# Fitting a minibinder to the helices of an HPt domain

How does a small protein cover a surface that is greasy in some places and charged in others? Burying hydrocarbon is favorable, but burying a polar group strips away water that something must replace. Our target, an HPt domain-containing protein from Hyphomonadaceae, poses this problem with helices that carry leucine, isoleucine and tryptophan beside acids and histidines. Every structure and binding effect described here is computed, and none is measured.

The target sequence is: MTETFALLDREHLKAMTGGDNDLAVEVIEIFRHQAEIWSRMLDPHAEASQWADAAHTLKGASLGIGAILLASKCEKAEKAGRSETPPSVTAAAVMISDIKDALGETLEEVAQVLYEFTSSPPRRAS

The starting binder, 65 residues long, is: RREFFRKMFEYYQESLRRVAKTMTKKQAKILIKFLLNQLKYEFDLDDEELEEIEEIFEEIVKEAQ

Backbone model:
């Protein structure tokens, strides 16, 4: 029906970590911290350059873990905020709400991945 | 702006200090590569800049281990 992106490309995450669950946990934790910081700067009442910068940075963090849907929402907002005629506060609020909704879904997905990884049988100490 | 770079770079250094004691050298190299790619994406860093940052990250891991 609608064209949609996956919430999380788990094959990307597996490939970049070499299938190492402990490393994947740390990469995901870095993402969650970055998302917390940059989502606070997504304020539609701030200057468009500021929330566009925050969207750009969140897009990069999202791509780093394979959060493709979130990255697509961030890209849309970044492009709008950097245009010659930035959107109204109302239009910006809609795009930022879309980002925050996608972020919430992504955070639930990565929490499930973390739960699965930390519930795996322990490996021998390296 | 430059404050974004500083915030990301400082956080990545803290993250490496936190995790380096429990990671193997192989794991640390992969994590450093991931962090460098994130910085390159955000700030369009050239190879020389990336090499300087990589040395800083590697020293942090070395000192923690």
């Amino acid at each position: 029906m609608t064209e949609t992106f996956a919430l999380l490309d788990r094959e990307h995450l597996k490939a970049m970590t070499g299938g190492d669950n402990d490393l994947a946990v740390e990469v995901i934790e870095i993402f969650r911290h970055q998302a917390e910081i940059w989502s606070r700067m997504l304020d539609p009442h701030a200057e468009a350059s500021q929330w566009a910068d925050a969207a750009h940075t969140l897009k990069g963090a999202s791509l780093g873990i394979g959060a493709i849907l979130l990255a697509s929402k961030c890209e849309k907002a970044e492009k709008a905020g950097r245009s010659e005629t930035p959107p109204s506060v109302t239009a910006a609020a809609v795009m930022i709400s879309d980002i925050k909704d996608a972020l919430g879904e992504t955070l639930e997905e990565v929490a499930q991945v973390l739960y699965e990884f930390t519930s795996s049988p322990p490996r021998r100490a390296s | 702006r430059r404050e974004f770079f500083r915030k990301m770079f400082e956080y990545y250094q803290e993250s490496l200090r936190r995790v380096a004691k429990t990671m193997t050298k192989k794991q640390a190299k992969i994590l450093i590569k991931f962090l460098l790619n994130q910085l390159k994406y955000e700030f369009d860093l050239d190879d020389e800049e990336l090499e300087e940052i990589e040395e800083i990250f590697e020293e942090i891991v070395k000192e923690a281990q």

Each step makes one or more replacements in the current lead, the best binder so far, and is judged against it.

## Step 1

What follows from p.Lys7Met + p.Met8Arg + p.Phe34Trp + p.Glu42Arg? Binder Lys7 and Met8 rest on target Trp38, binder Phe34 covers target Met16, Val27 and Gly64, and binder Glu42 hydrogen-bonds to target His56 and Thr57.

Predicted affinity is far lower, so the starting design stays. No reliable pose emerges. New positive charges or the larger ring may disrupt the fit, but we cannot separate their effects.

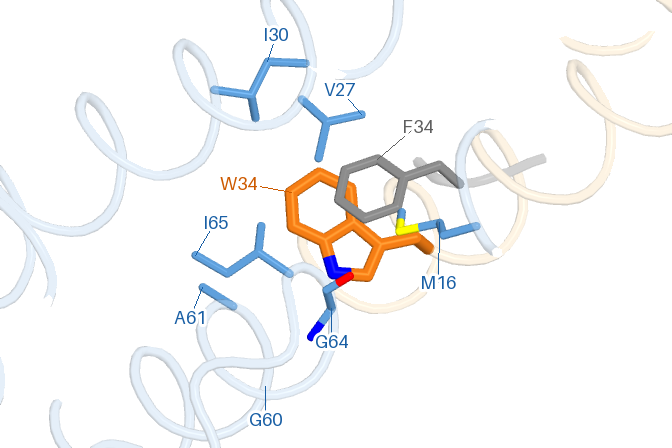
Binder p.Phe34Trp is shown near target Met16, Val27 and Gly64, with the old side chain gray, the new one orange and target residues blue. The close-ups each come from a single predicted structure, whose polar contacts are dashed; the text goes by what most predictions agree on, which may be fewer bonds.

## Step 2

Binder Tyr12 only grazes target Ile30 and Gln34. What does a larger ring, p.Tyr12Trp, do here?

It lowers predicted affinity and is dropped. The variant cannot be placed with confidence, so we can only infer that tryptophan's fused rings are awkward to accommodate.

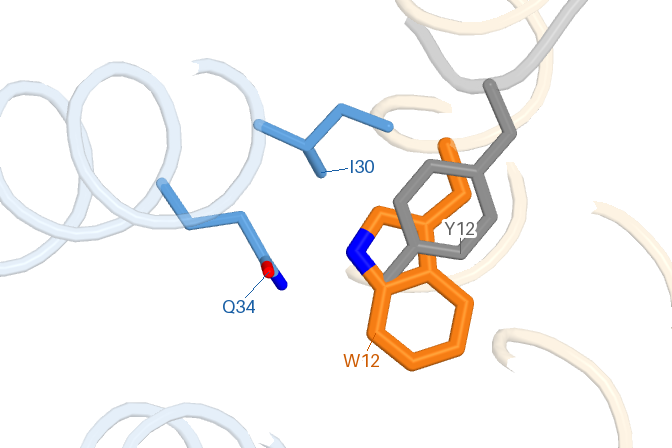
Binder p.Tyr12Trp appears beside target Ile30 and Gln34.

## Step 3

How about p.Phe4Leu + p.Thr24His + p.Leu31Ile + p.Tyr41Val? Binder Phe4 lies against target Trp38, Met41, Asp53, Ala54 and Thr57, while binder Thr24 has no steady partner. Binder Leu31 meets target Leu23, and binder Tyr41 spans target His56, Gly60 and Leu63, hydrogen-bonding to Lys59.

The set is discarded, with much lower predicted affinity and an uncertain pose. Trading aromatic rings for smaller side chains may leave gaps, though the altered branching at binder position 31 could also matter.

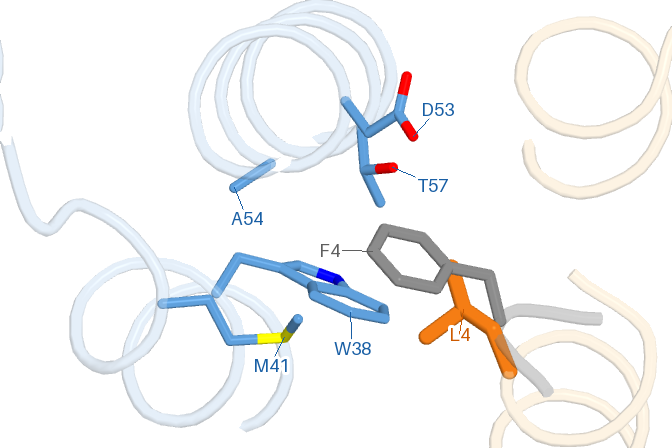
Binder p.Phe4Leu is drawn with target Trp38, Met41 and Thr57.

## Step 4

What happens with p.Leu31Phe alone, where the binder's leucine leans on target Leu23?

Predicted affinity falls sharply, and leucine stays. There is no trustworthy pose to inspect, but both residues are hydrophobic, which points to size or shape as the difficulty.

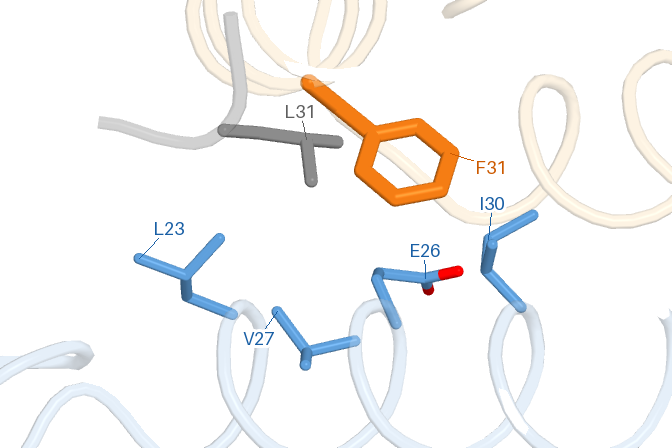
Binder p.Leu31Phe is shown among target Leu23, Glu26, Val27 and Ile30.

## Step 5

Where does p.Phe4Asn + p.Tyr12His + p.Phe34Ile + p.Glu42Pro take us? In that order, the old residues touch the target's Trp38 patch, brush its Ile30 and Gln34, cover its Val27 patch, and hydrogen-bond to its His56 and Thr57.

Predicted affinity is lower, and the current lead stands. The pose is unresolved. Lost hydrophobic surface is a plausible cause, as is proline, which cannot donate a helix's backbone hydrogen bond.

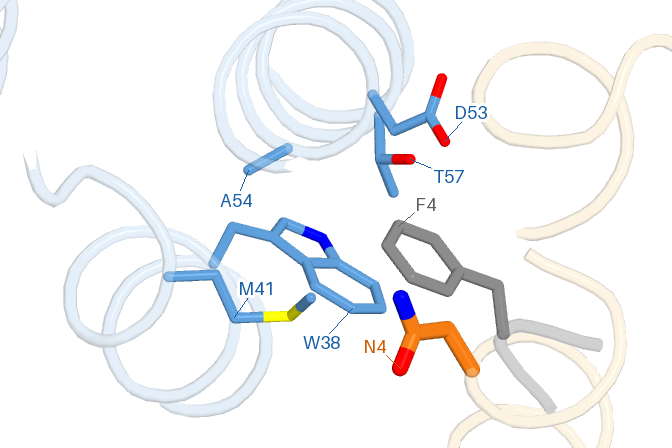
Binder p.Phe4Asn appears with target Trp38, Met41 and Thr57.

## Step 6

What would you expect of p.Arg1Tyr + p.Tyr11Asn + p.Met23Asn + p.Tyr41Phe? Binder Arg1 skims target Asp53, binder Tyr11 contacts target Ile30 and His33, and binder Met23 meets target Glu26. Binder Tyr41 lies across target His56, Gly60 and Leu63, bonding to Lys59.

Predicted affinity is about the same, and nothing is kept. Binder Asn11 hydrogen-bonds to target His33, while binder Phe41 retains only target Gly60. Gains elsewhere, including a hydrogen bond from binder Ser15 to target Glu26, may offset the losses.

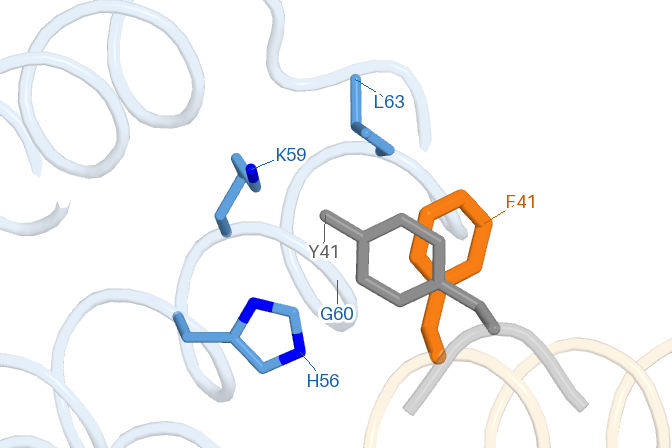
Binder p.Tyr41Phe is shown against target His56, Lys59, Gly60 and Leu63.

## Step 7

Binder Glu42 hydrogen-bonds to target His56 and Thr57. How does the shorter, neutral side chain of p.Glu42Asn fare?

Predicted affinity is higher, and this becomes the current lead. Binder Asn42 rests on target Thr57 without those hydrogen bonds. Perhaps they never repaid the cost of taking water from a long, charged side chain and holding it still.

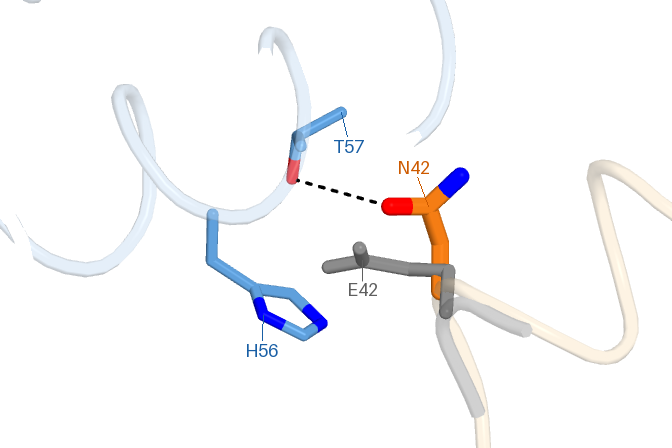
Binder p.Glu42Asn is drawn beside target His56 and Thr57.

## Step 8

Binder Phe4 now touches target Trp38 and Met41. What comes of exchanging ring for chain with p.Phe4Met?

The replacement raises predicted affinity and is carried forward. Binder Met4 contacts target Trp38 and Thr57. Methionine is hydrophobic yet flexible, so it may follow this surface more comfortably than a rigid ring.

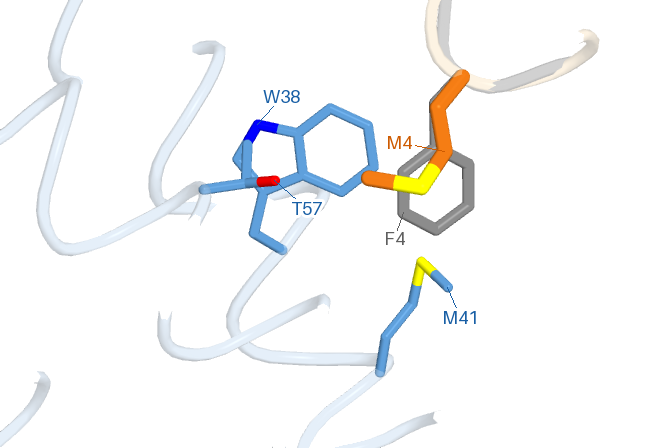
Binder p.Phe4Met appears among target Trp38, Met41 and Thr57.

## Step 9

In the binder's loop, Met23 leans on target Glu26. What does p.Met23Phe bring?

Predicted affinity hardly moves, so the current lead is unchanged. The ring lies on target Asp22 and Leu23 instead, and binder Ser15 gains a hydrogen bond to target Glu26. This looks like an even exchange of contacts.

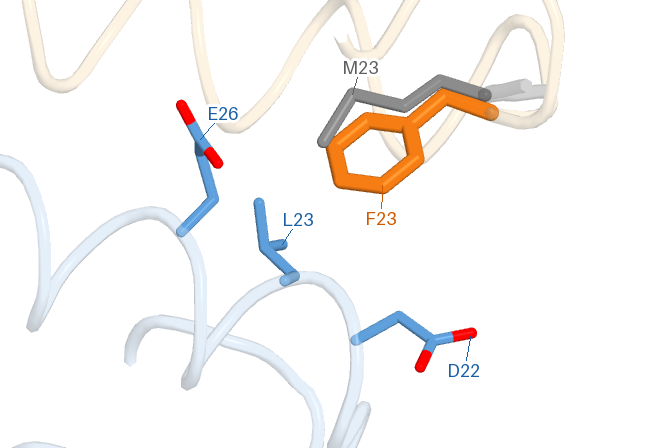
Binder p.Met23Phe is shown with target Asp22, Leu23 and Glu26.

## Step 10

And if that replacement has company, in p.Tyr12Phe + p.Ser15Thr + p.Met23Phe + p.Lys25Glu? Binder Tyr12 now touches target Ile30 and hydrogen-bonds to Gln34. Binder Ser15 grazes target Ile30, binder Met23 meets target Glu26, and binder Lys25 has no lasting contact.

Predicted affinity is higher, and all four are kept. Binder Phe12 rests on target Gln34, binder Thr15 and Phe34 engage target Ile30, and binder Phe23 spans target Asp22, Leu23 and Glu26. Fuller hydrophobic coverage may explain it. Since the loop replacement alone made no clear difference, its companions probably contribute.

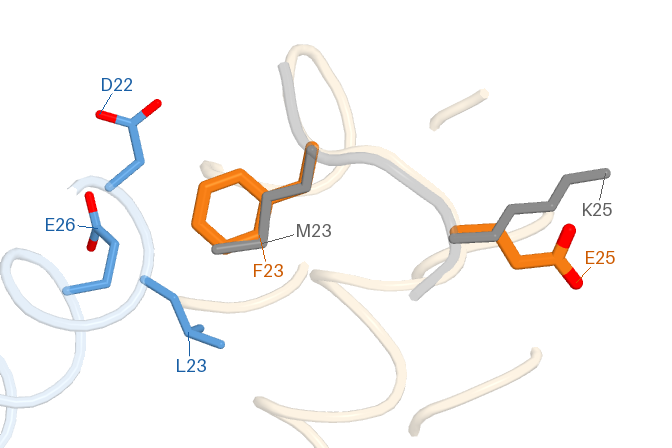
Binder p.Met23Phe + p.Lys25Glu is drawn with target Asp22, Leu23 and Glu26.

## Step 11

Binder Arg18 forms a salt bridge with target Glu26, binder Leu31 touches target Leu23, and binder Leu35 just reaches target Ile30. What does p.Arg18Ser + p.Leu31Val + p.Leu35Met do?

It gives lower predicted affinity and is set aside. Binder Ser18 loses the bridge, and binder Val31 only brushes target Leu23 and Ile30, while binder Met35 remains marginal. Either loss could outweigh the contacts gained elsewhere.

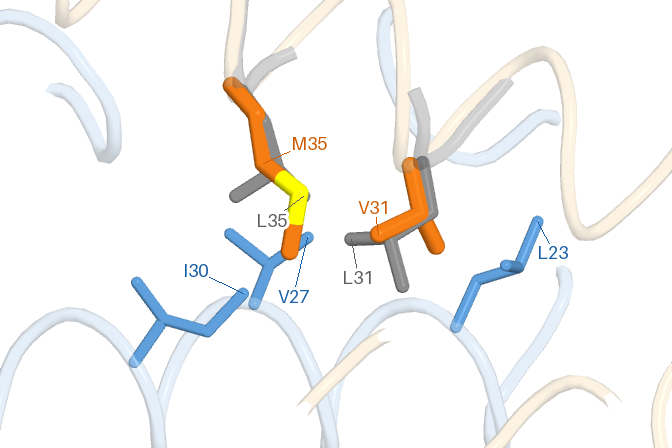
Binder p.Leu31Val + p.Leu35Met appears near target Leu23, Val27 and Ile30.

## Step 12

How would you judge p.Arg1Ser + p.Ile30Gln? Binder Arg1 makes a salt bridge to target Asp53 and sits close to target Arg82. The binder's own Ile30 touches target Leu23.

Predicted affinity rises, giving a new current lead. Binder Ser1 has no steady contact, and binder Gln30 still meets target Leu23. Relief of repulsion between the arginines may help, or glutamine may suit a partly exposed position; the pair does not tell us which.

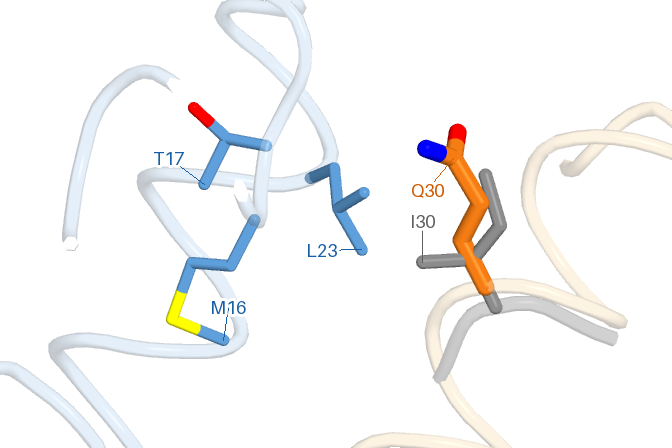
Binder p.Ile30Gln is shown beside target Met16, Thr17 and Leu23.

## Step 13

What results from p.Met4Ala + p.Tyr11Lys + p.Phe23Asn + p.Leu35Phe? Binder Met4 contacts target Trp38, Asp53 and Thr57, and binder Tyr11 covers target Ile30 and His33. Binder Phe23 spans target Asp22, Leu23 and Glu26, while binder Leu35 skims target Ile30.

Predicted affinity is far lower, and none is retained. The pose shifts, binder Ala4 and Lys11 disengage, and binder Met8 leaves target Trp38. New hydrogen bonds, including binder Asn23 to target Asp20, apparently cannot replace the lost packing.

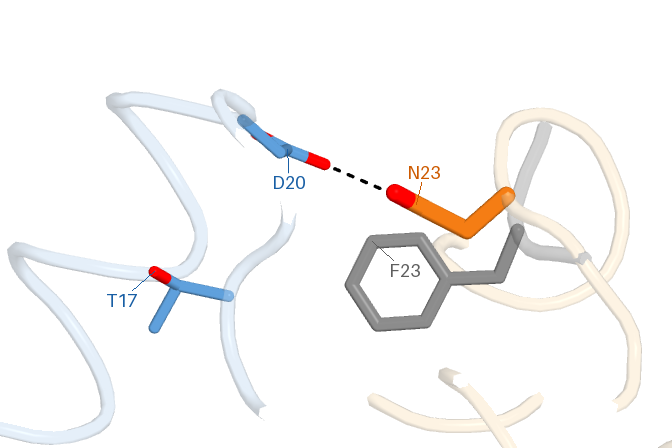
Binder p.Phe23Asn appears near target Thr17 and Asp20, with the old binder laid onto the new pose.

## Step 14

Binder Arg18 pairs with target Glu26, binder Gln27 hydrogen-bonds to target Asp20, and binder Gln38 bonds to the backbone of target Gly60. What about p.Arg18Lys + p.Gln27Tyr + p.Gln38Met?

A large drop in predicted affinity leaves the current lead in place. Lysine preserves the salt bridge, but binder Tyr27 merely lies on target Asp20 and Leu23, and binder Met38 on target Ile30 and Ala61. Covering polar groups without replacing their hydrogen bonds is a likely cost, though binder Met4 and Met8 also lose contacts.

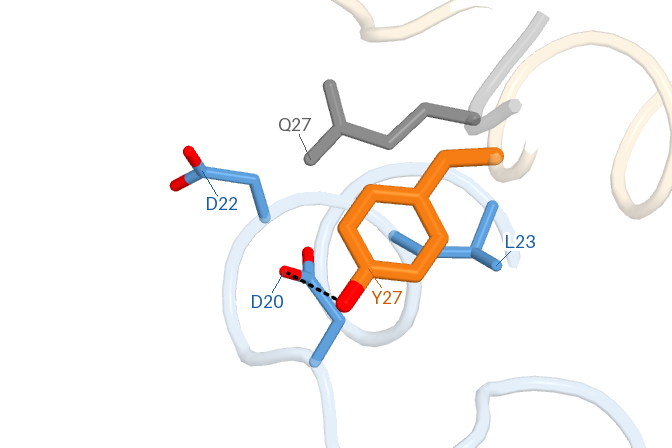
Binder p.Gln27Tyr is drawn with target Asp20, Asp22 and Leu23.

## Step 15

What is the effect of p.Tyr11Val + p.Thr15Asn + p.Phe34Tyr? All three old residues touch target Ile30. Binder Tyr11 also meets target His33, and binder Phe34 reaches target Met16, Val27 and Gly64.

Predicted affinity is essentially level, and the set is not adopted. Binder Val11 keeps target His33, binder Asn15 hydrogen-bonds to it, and binder Tyr34 holds its patch apart from target Ile30. The added bond may compensate for reduced packing.

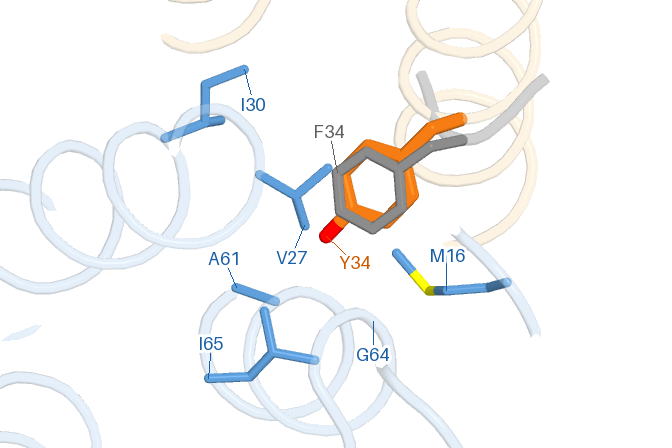
Binder p.Phe34Tyr is shown among target Met16, Val27, Ile30 and Gly64.

## Step 16

How does p.Tyr11Phe + p.Leu31Asn + p.Phe34Glu compare? The old residues cover, respectively, the target's Ile30 and His33, its Leu23, and its patch around Met16 and Val27.

Predicted affinity is much lower, and the variant is rejected. No dependable pose is found. An amide and a carboxylate facing hydrocarbon would give up water without gaining partners, a likelier cause than the missing tyrosine hydroxyl.

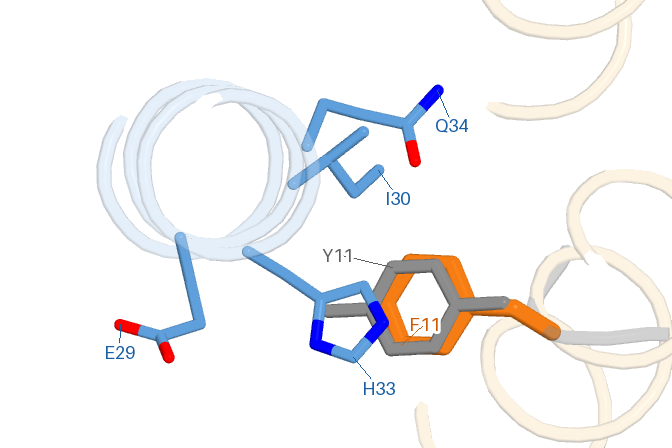
Binder p.Tyr11Phe appears near target Ile30 and His33, with the variant laid onto the earlier design's pose.

## Step 17

Binder Lys7 and Asp44 have no steady target contact in the current lead, and binder Leu35 grazes target Ile30. What do you make of p.Lys7Met + p.Leu35Met + p.Asp44Gly?

Predicted affinity is higher, and all three go forward. Binder Met7 reaches target Ile37, binder Met35 settles on target Ile30, and the backbone of binder Tyr41 hydrogen-bonds to target His56. The methionines may extend the hydrophobic face while glycine lets the nearby backbone adjust, but no replacement can claim the credit alone.

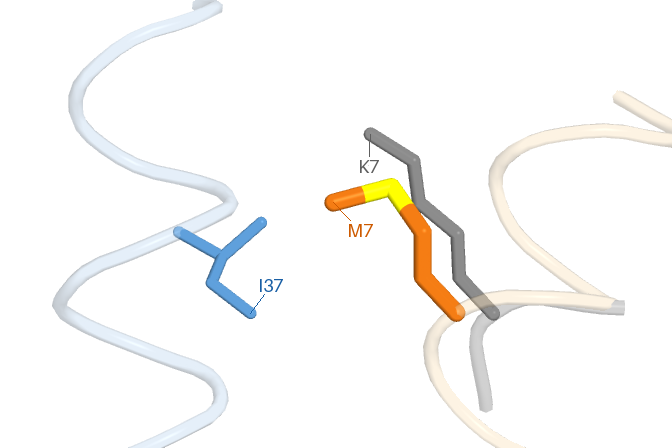
Binder p.Lys7Met is drawn beside target Ile37.

## Step 18

What happens when charges change through p.Glu3Arg + p.Gln38Arg + p.Asn42Asp? Binder Glu3 has no regular partner, binder Gln38 hydrogen-bonds to target Gln34 and the Gly60 backbone, and binder Asn42 touches target Thr57.

Predicted affinity is roughly unchanged, and the current lead remains. Binder Arg38 preserves those hydrogen bonds, binder Asp42 still meets target Thr57, and binder Arg3 stays unengaged. Keeping these contacts seems to matter more here than charge.

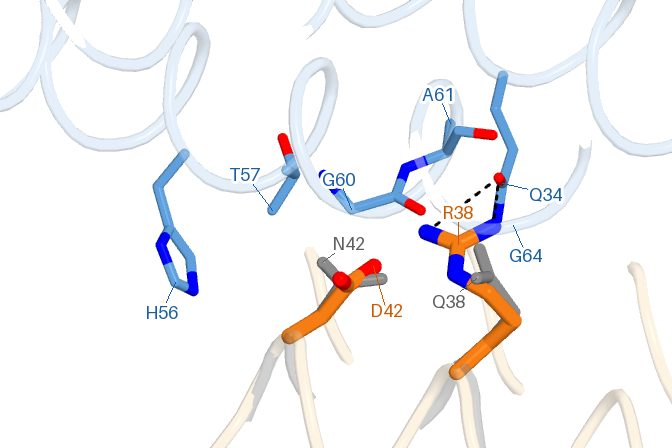
Binder p.Gln38Arg + p.Asn42Asp is shown with target Gln34, His56, Thr57 and Gly60.

## Step 19

Binder Gln30 rests on target Leu23. What does turning its amide into an acid, p.Gln30Glu, do?

It leaves predicted affinity about where it was, so glutamine stays. Binder Glu30 makes the same contact, presumably through the hydrocarbon stem that both side chains share.

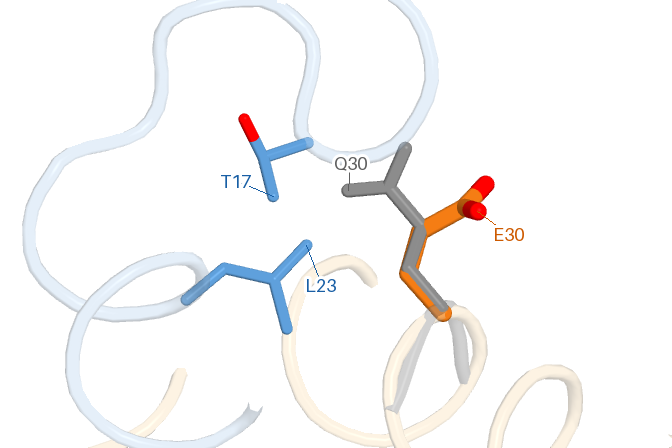
Binder p.Gln30Glu appears beside target Thr17 and Leu23.

## What does this target want from a binder?

The best design comes from step 17, with far higher predicted affinity than the start and a confidently modelled interface. It carries p.Arg1Ser + p.Phe4Met + p.Lys7Met + p.Tyr12Phe + p.Ser15Thr + p.Met23Phe + p.Lys25Glu + p.Ile30Gln + p.Leu35Met + p.Glu42Asn + p.Asp44Gly.

Its sequence is: SREMFRMMFEYFQETLRRVAKTFTEKQAKQLIKFMLNQLKYNFGLDDEELEEIEEIFEEIVKEAQ

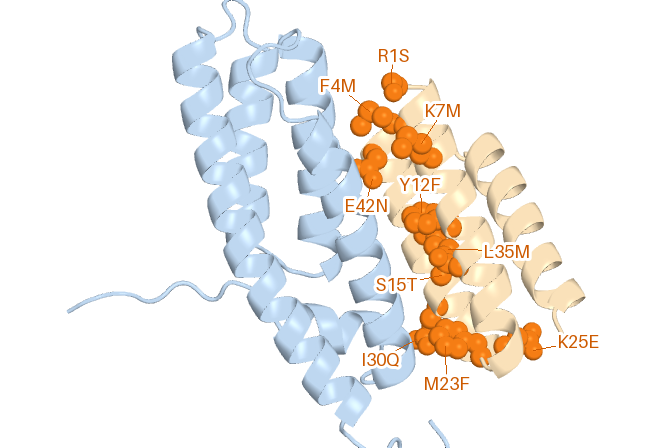
The whole final complex shows the target in pale blue and the binder in pale orange, with side chains that differ from the start as orange spheres.

The predictions favor a fitted hydrophobic face. Binder Met4, Met7 and Met8 cover the region of target Ile37 and Trp38, binder Leu31 meets target Leu23, and a phenylalanine or tyrosine at binder position 34 covers target Met16, Val27 and Gly64. Binder Tyr11, Phe12 and Met35 surround target Ile30, while binder Tyr41 lies over target Gly60.

Around that face, they favor a positive residue at binder position 18 for target Glu26, hydrogen-bond donors at binder positions 27 and 38 for target Asp20 and the Gly60 backbone, and a short polar residue at binder position 42 beside target Thr57. Binder position 30 accepts either glutamine or glutamate.

Only binder Met4 and Asn42 show their predicted benefit in isolation, and the clearest things to avoid are phenylalanine at binder position 31 and tryptophan at 12. The grouped replacements also argue, less directly, against a tiny residue at binder position 4, an amide at 31 or an acid at 34, and giving up the hydrogen bonds at 27 and 38.